# Reading a helical binder against a TniQ family protein, one mutation at a time

The feature to look at first on this target is a tryptophan on a helix, a broad aromatic surface close to a loop that reads proline-phenylalanine-proline. Around it the site is mixed: greasy leucines and phenylalanines, a few charged residues, and a second aromatic area made of a tyrosine, a histidine and another tryptophan. A binder here has to satisfy both greasy and polar neighbours.

The target is a TniQ family protein from an unclassified Leptolyngbya, and the sequence shown may be only one domain of it. The binder is an 86-residue minibinder built from helices. Nothing here was measured in a lab: the structures and the effects of every mutation are computed predictions.

Target sequence: MAGYLYRLRLQNAVSAPSSLSESLGLGIALNRWEKFRFNPFPTEEELALLSEFCGETVERLLESLPPEHERKRFMIDTLRLCAACCVEAPYHRLKWQFNSVEGCDRYKIRLLSRCPGCKKKFAIVSKLWTQGECSCGMLLTRMVKYQAKY

Starting binder sequence: NDKDKKKKKKAKEIIKKLKKLIKKADDIERRFYEKILELMEELEKDPNDPRYAKQAFLIFQIAAFFSLDNPEANQLFFLFLQFIQQ

Computed backbone of the complex, before any changes:
Amino acid sequence: MAGYLYRLRLQNAVSAPSSLSESLGLGIALNRWEKFRFNPFPTEEELALLSEFCGETVERLLESLPPEHERKRFMIDTLRLCAACCVEAPYHRLKWQFNSVEGCDRYKIRLLSRCPGCKKKFAIVSKLWTQGECSCGMLLTRMVKYQAKY
Amino acid sequence: NDKDKKKKKKAKEIIKKLKKLIKKADDIERRFYEKILELMEELEKDPNDPRYAKQAFLIFQIAAFFSLDNPEANQLFFLFLQFIQQ
Repeated sequence: MAGYLYRLRLQNAVSAPSSLSESLGLGIALNRWEKFRFNPFPTEEELALLSEFCGETVERLLESLPPEHERKRFMIDTLRLCAACCVEAPYHRLKWQFNSVEGCDRYKIRLLSRCPGCKKKFAIVSKLWTQGECSCGMLLTRMVKYQAKY
Repeated sequence: NDKDKKKKKKAKEIIKKLKKLIKKADDIERRFYEKILELMEELEKDPNDPRYAKQAFLIFQIAAFFSLDNPEANQLFFLFLQFIQQ
């Protein structure tokens, strides 16, 4: 609840950050997105820019974020998924990227970090999400069999 | 071109889902999604403009954390990630 109240302030801040992106062009934006670096916690540099733009102190902006001890829950860049959940609805659930998440809470089975057929890492853009299959032909429905209980 | 046409189609899908979320949102969430909608409407016109994409990404990734248990918001963020990675 509290975090949503400060989103309006962040909305105003976003209109200004383009100066850094313009100096580096598309490269910075693409690099972050190509590697899938989800991090819901702005860097100190991003916080400073948001603070300057929106007129809120960094301390005020930090109040809209989870407590500091929860901020280290960020997971590594490797995309993880529950194949069983993706069979039901083929989209990535952000909670699977948190270090504290051991497995899928719906089915009580471990997450996959690679296709069991070809061993390649999962990608945000792939046939997996539109057709239910890895590029190697391995079906999501078959991947479920490789998810161990935990 | 075909790449731009695909990106515009994805942007239209995101816009449609944003409008549904806006109808359900309370005052604060509504204004948040309305700003993302403005950015996505610009990206529909020029899907390769990195300034609007970066702004939308900054807002979305923060909002996605606060909306972890909302399936519609999570699906929308996933669609946006696909959009920027095309």

The tryptophan I opened with is Trp33, and the loop beside it is Pro40-Phe41-Pro42. The second aromatic area holds Tyr91, His92 and Trp129. In the starting model, binder helix 3 covered the Trp33 side, with Phe57 on Trp33 and Phe65 on Pro40, Pro66 and Phe98. Binder helix 4 covered the other side, with Phe78 on the aromatic group and Gln82 at Ile124 and Val125. Each round below is compared with the reference, meaning the best design so far.

## Round 1: F65S

Binder Phe65 is on helix 3. In the reference its ring lay against target Pro40, Pro66 and Phe98, an entirely greasy set of neighbours. The mutation put a small polar serine there.

Introducing F65S into the binder was predicted to leave its affinity for the target about unchanged, so the reference stayed as it was.

In the new model the binder shifted, Ser65 touched Phe41, and its side chain hydrogen-bonded to the backbone of Pro40. Elsewhere, binder Asn74 lost Arg93 and Gln82 lost Val125. The new hydrogen bond may have made up for the lost greasy contact.

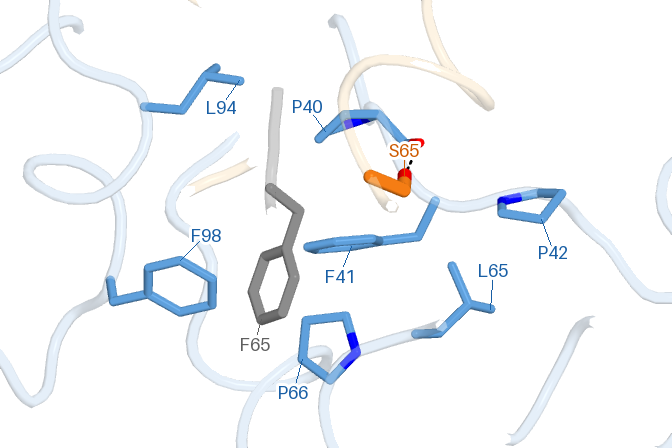
Close-up of F65S, with the old side chain gray, the new one orange, and target residues Pro40, Phe41, Pro42, Leu65, Pro66, Leu94 and Phe98 in blue. Only one of the repeated predictions is pictured each time, with dashes for its possible hydrogen bonds; only those that persist from model to model count as bonds in the text.

## Round 2: Q82L

Binder Gln82 is on helix 4. Its side chain hydrogen-bonded to the backbone of target Ile124 and also rested against Ile124 and Val125. Leucine is similar in size but has no polar group.

The Q82L variant of the binder was predicted to lose a great deal of affinity, and it was not carried forward.

The model could no longer place this binder reliably on the target, so there are no new contacts to read. A likely reason is that leucine cannot make the hydrogen bond that glutamine made to Ile124.

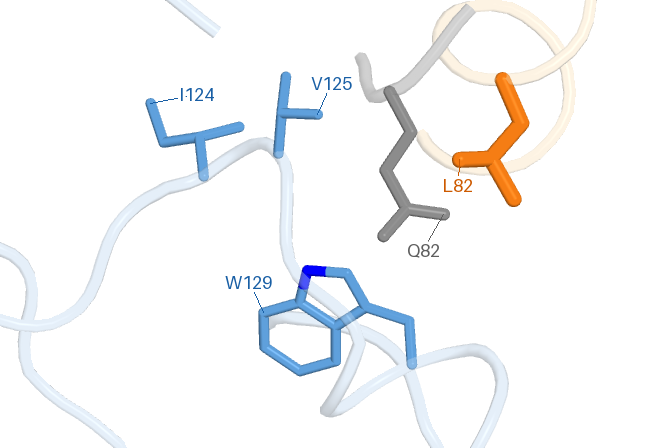
Close-up of Q82L, with target residues Ile124, Val125 and Trp129.

## Round 3: F78I

Binder Phe78, also on helix 4, sat among target Tyr91, His92, Ile124 and Trp129. The mutation replaced its aromatic ring with a branched, greasy isoleucine.

There was reason to expect, from the prediction, that F78I would make binding to the target much weaker. The reference did not change.

Again no dependable placement came out of the model. Isoleucine is still greasy, so the loss probably reflects the missing aromatic ring, which had three aromatic neighbours on the target.

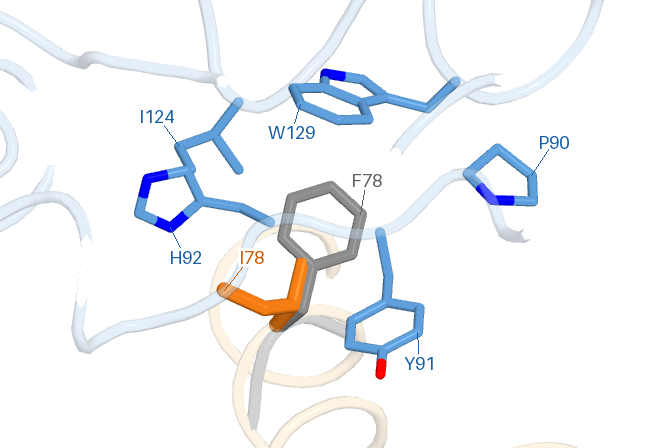
Close-up of F78I, the variant laid onto the earlier design's pose, with target residues Pro90, Tyr91, His92, Ile124 and Trp129.

## Round 4: P50K

Binder Pro50 is at the beginning of helix 3, where it had no lasting contact with the target. The mutation exchanged a rigid, uncharged residue for a long, positively charged one.

The predicted outcome of P50K for engagement of the target was an improvement, and this variant became the new reference.

Lys50 made no lasting contact either. The binder's position shifted, and binder Ile62 gained target Leu50. The contacts don't explain the gain, so I would take this as a useful result without a settled cause.

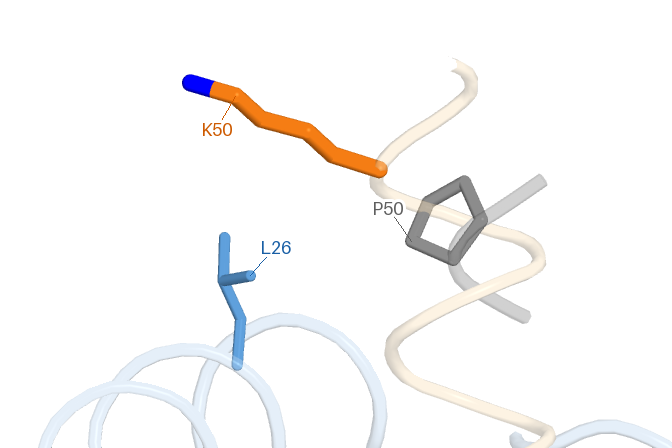
Close-up of P50K, with target residue Leu26.

## Round 5: Q82M

This round returned to binder Gln82, now with Lys50 in the background. The glutamine still hydrogen-bonded through its side chain to the backbone of Ile124 and touched Ile124 and Val125. Methionine is long and flexible like glutamine, but much less polar.

Bottom line on Q82M: much poorer binding, as predicted, and the reference stayed put.

The model gave no trustworthy placement for the variant. Leucine and methionine differ in shape, yet both lack glutamine's polar amide, and that shared lack is the likeliest reason both failed in the predictions.

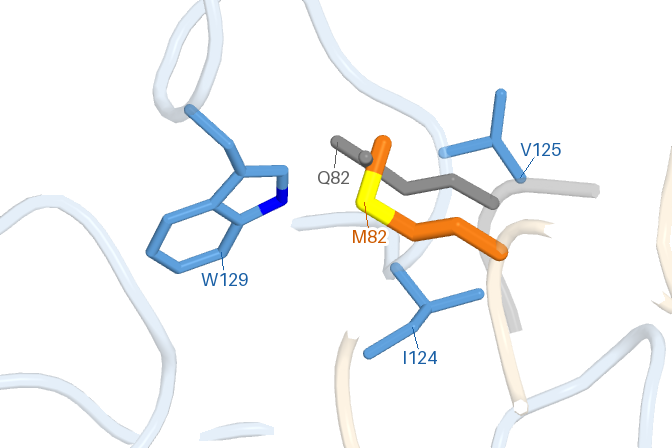
Close-up of Q82M, with target residues Ile124, Val125 and Trp129.

## Round 6: K54S

Binder Lys54 is on helix 3. In the current reference it lay along target Gly25 and Leu26. Serine is much shorter and carries no charge.

For the K54S variant, the predicted binding affinity held about steady, and the reference was kept.

Ser54 touched target Ala29 and Leu30 instead, while binder Gln85 picked up Phe36. Lys54 had no charged partner among its contacts, which may be why losing its charge cost little.

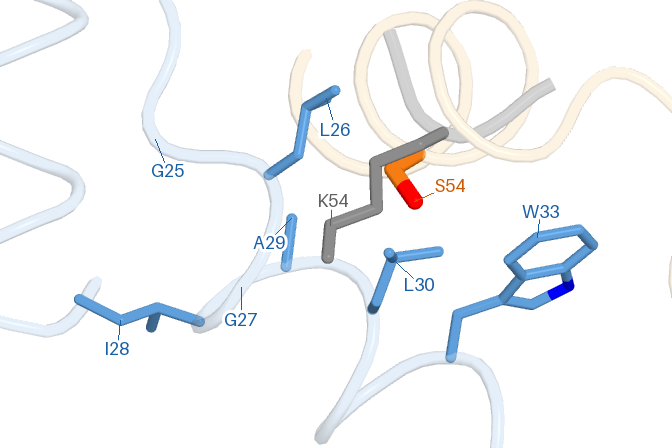
Close-up of K54S, with target residues Gly25, Leu26, Gly27, Ile28, Ala29, Leu30 and Trp33.

## Round 7: F78M

Here binder Phe78 was changed again, this time to methionine. The phenylalanine was still surrounded by target Tyr91, His92, Ile124 and Trp129. Methionine is greasy and flexible, and can fill much of the same space.

Introducing F78M into the binder was predicted to decrease its affinity for the target sharply. It was dropped.

As with isoleucine, the binder could not be placed with any confidence. Neither replacement is aromatic, so the two results together suggest that this pocket wants a ring and not merely something greasy.

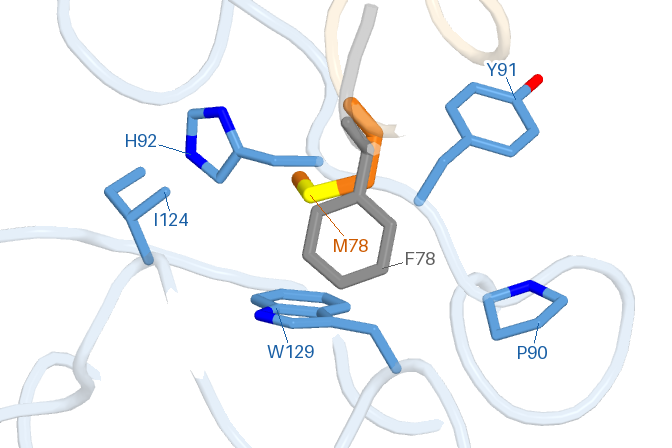
Close-up of F78M, with target residues Pro90, Tyr91, His92, Ile124 and Trp129.

## Round 8: L68V

Binder Leu68 is in the loop between helices 3 and 4, where it touched target Leu94 and Phe98. Valine keeps the greasy character but is one carbon shorter.

The L68V variant of the binder was predicted to keep its affinity, more or less, and the reference remained in place.

The binder shifted, and Val68 met Lys95 and Phe98. Binder Phe32 gained target Phe53, while binder Phe65 lost Phe41. Since valine is also greasy, a near-neutral result is plausible.

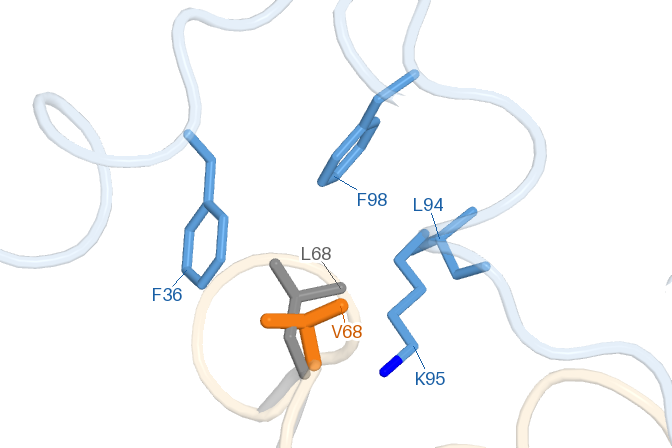
Close-up of L68V, the old binder laid onto the new pose, with target residues Phe36, Leu94, Lys95 and Phe98.

## Round 9: I84F

Binder Ile84, near the end of helix 4, rested against target Trp33. Phenylalanine is larger and aromatic, which on paper could suit a tryptophan.

There was reason to expect, from the prediction, that I84F would make binding to the target neither stronger nor weaker, to within a small margin. The reference was unchanged.

Phe84 had no lasting contact with the target, while binder Leu81 gained Phe38. The larger ring may simply not have fitted against Trp33, whose contact with Ile84 seems to have contributed little.

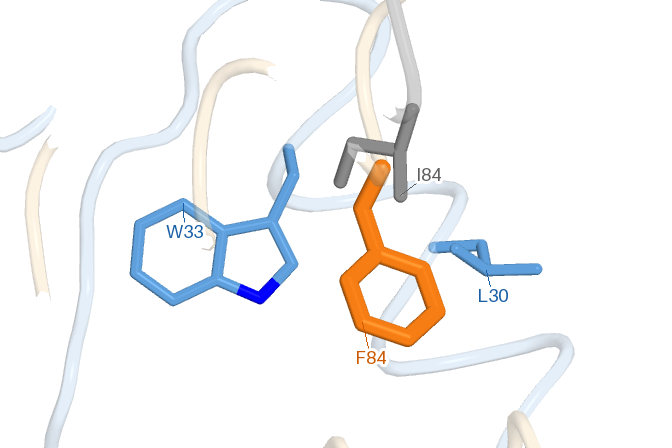
Close-up of I84F, with target residues Leu30 and Trp33.

## Round 10: I28R, Q61F and Q85H

Three mutations arrived together. Binder Ile28, on helix 2, had no lasting contact. Binder Gln61, on helix 3, touched target Phe38. Binder Gln85, on helix 4, touched Trp33 and Ile124, and its side chain hydrogen-bonded to the backbone of Trp33.

The predicted outcome of I28R, Q61F and Q85H for engagement of the target was an improvement, and all three were carried forward in the new reference.

Arg28 formed a hydrogen bond with target Ser64, Phe61 settled on Pro40, Phe41 and Leu94, and His85 kept only Ile124. The binder also shifted: Phe65 gained Leu65 but lost Pro40, Ile62 lost Leu50, and Asn74 lost its hydrogen bond to the backbone of His92. Phe61 suits its greasy surroundings, but no variant separates the three, so none can claim the gain.

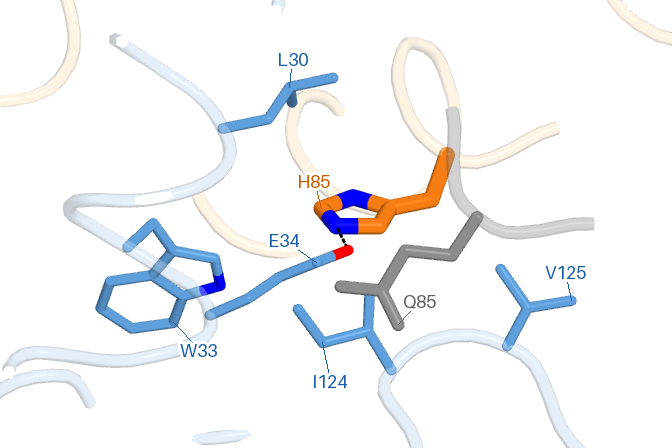
Close-up of Q85H, with target residues Leu30, Trp33, Glu34, Ile124 and Val125.

## Round 11: F77H

Binder Phe77, on helix 4, lay against target Leu94. Histidine keeps a ring, but a smaller and more polar one.

Bottom line on F77H: poorer binding, by prediction, so the reference was retained.

His77 still touched Leu94. Binder Lys54 gained Trp33, and Lys50 lost Leu26. With the main contact kept, the likely problem is polarity: histidine is a less comfortable neighbour for leucine than phenylalanine is.

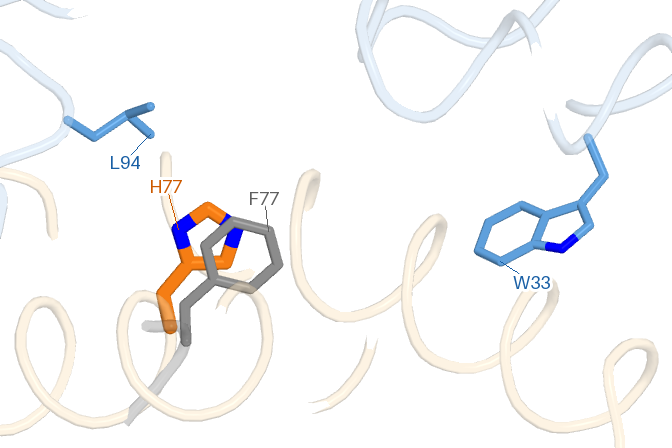
Close-up of F77H, with target residues Trp33 and Leu94.

## Round 12: F66M

Binder Phe66, on helix 3, touched target Ser64. Methionine replaced the flat ring with a slimmer, flexible chain.

For the F66M variant, the predicted binding affinity improved, and Met66 went into the new reference.

The binder shifted slightly in character as well as position: Met66 had only a faint contact with Ser64. That is less contact than before, so the contacts don't account for the improvement.

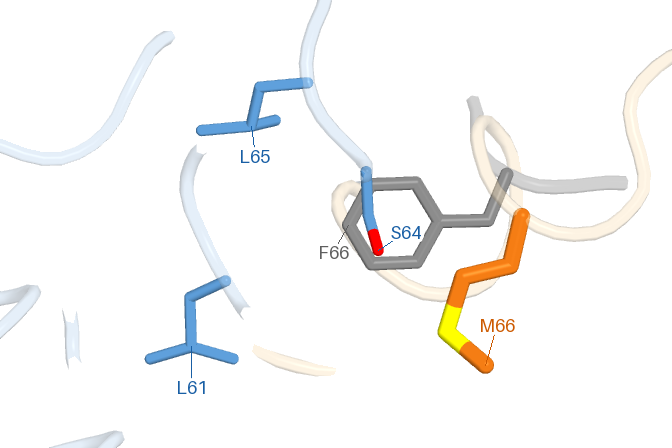
Close-up of F66M, with target residues Leu61, Ser64 and Leu65.

## Round 13: R31N

Binder Arg31, on helix 2, formed a salt bridge with target Glu56, but also sat near Arg60, which has the same charge. Asparagine is shorter and neutral.

Introducing R31N into the binder was predicted to leave its affinity for the target about unchanged, and Arg31 stayed in the reference.

With the binder moved, Asn31's side chain hydrogen-bonded to the backbone of Cys54, and that of binder Asn74 did the same to Leu94. Losing the salt bridge may have been offset by the new hydrogen bonds.

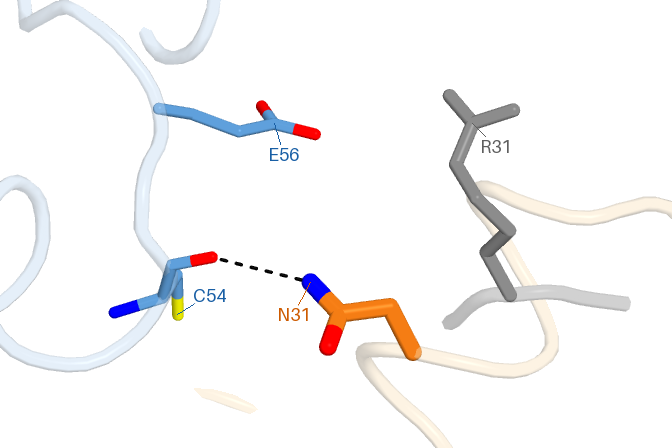
Close-up of R31N, with target residues Cys54 and Glu56.

## Round 14: Q75H

Binder Gln75, on helix 4, touched target Tyr91. Histidine offered an aromatic ring in its place.

The Q75H variant of the binder was predicted to keep roughly the same affinity, and the reference stood.

The binder shifted, yet His75 touched the same Tyr91. Both side chains are polar and can sit beside a tyrosine, which fits the flat result.

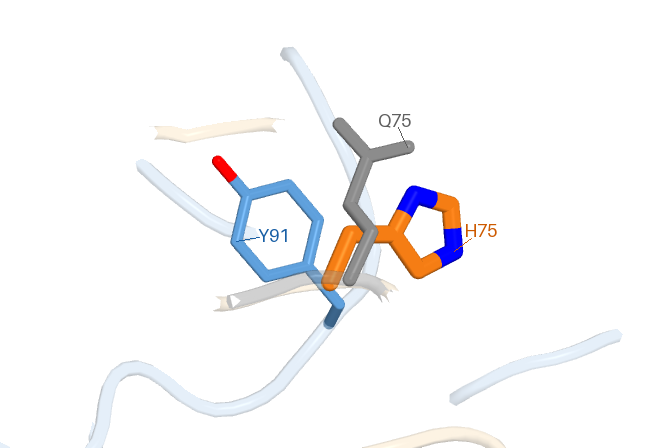
Close-up of Q75H, with target residue Tyr91.

## Round 15: L68P

Binder Leu68 came up again in its loop, now touching only target Leu94. Proline is rigid and fills less space.

There was reason to expect, from the prediction, that L68P would make binding to the target neither appreciably stronger nor weaker. The reference was not replaced.

Pro68 made no lasting contact. Together with the valine result, this suggests that the loop's touch on Leu94 matters little.

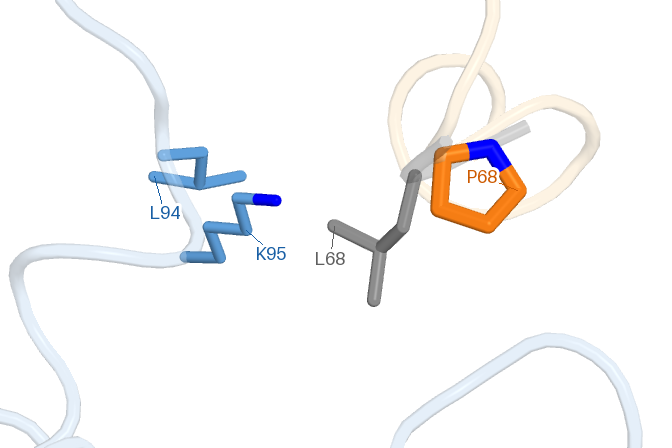
Close-up of L68P, with target residues Leu94 and Lys95.

## Round 16: K50R, F57A and F78K

This round also combined three mutations. Binder Lys50 had no lasting contact, Phe57 lay on target Trp33 and Pro40, and Phe78 still sat among Tyr91, His92, Ile124 and Trp129. Arginine keeps the charge at 50, alanine removes the ring at 57, and lysine puts a charge at 78.

The predicted outcome of K50R, F57A and F78K for engagement of the target was a heavy loss, and none was carried forward.

No reliable placement was obtained. The lysine among aromatic residues is a plausible contributor, given the earlier failures at 78, but the three were never separated here.

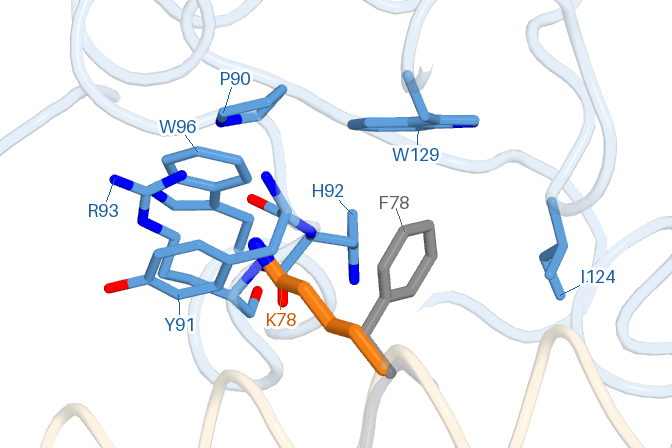
Close-up of F78K, the variant laid onto the earlier design's pose, with target residues Pro90, Tyr91, His92, Arg93, Trp96, Ile124 and Trp129.

## The best design

The best design overall was the one from round 12. It carries I28R, P50K, Q61F, F66M and Q85H, and was predicted to bind far better than the starting binder. Its modelled interface is a confident one, and Arg28 now also forms a salt bridge with target Glu56.

Final binder sequence: NDKDKKKKKKAKEIIKKLKKLIKKADDRERRFYEKILELMEELEKDPNDKRYAKQAFLIFFIAAFMSLDNPEANQLFFLFLQFIHQ

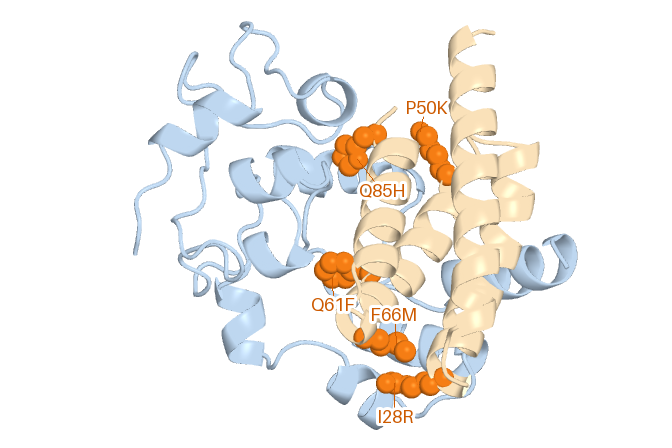
The whole final complex, with the target pale blue, the binder pale orange, and the side chains that differ from the start shown as orange spheres.

## What this target wants from a binder

The predictions favor an aromatic residue at binder position 78, facing Tyr91, His92, Ile124 and Trp129. Isoleucine and methionine each failed there alone, and lysine failed as part of a group. Position 82 favors glutamine, whose side chain reaches the backbone of Ile124; leucine and methionine both failed. Position 77 favors phenylalanine over histidine against Leu94.

Phe61, against Trp33, Pro40, Phe41, Phe74 and Leu94, and Arg28, near Ser64 and Glu56, look sensible for their surroundings, but they arrived together with His85, so their separate worth is unknown. Phe57 covers Trp33 and Pro40, and its loss was tested only alongside two other mutations. Lys50 and Met66 each helped alone, for reasons the contacts don't show.

Positions 31, 54, 68, 75 and 84 tolerated the changes tried, as did 65 in the starting design, so they look like places to adjust other properties. What to avoid, on these predictions, is swapping the ring at 78 for a non-aromatic side chain, or the polar group at 82 for a greasy one.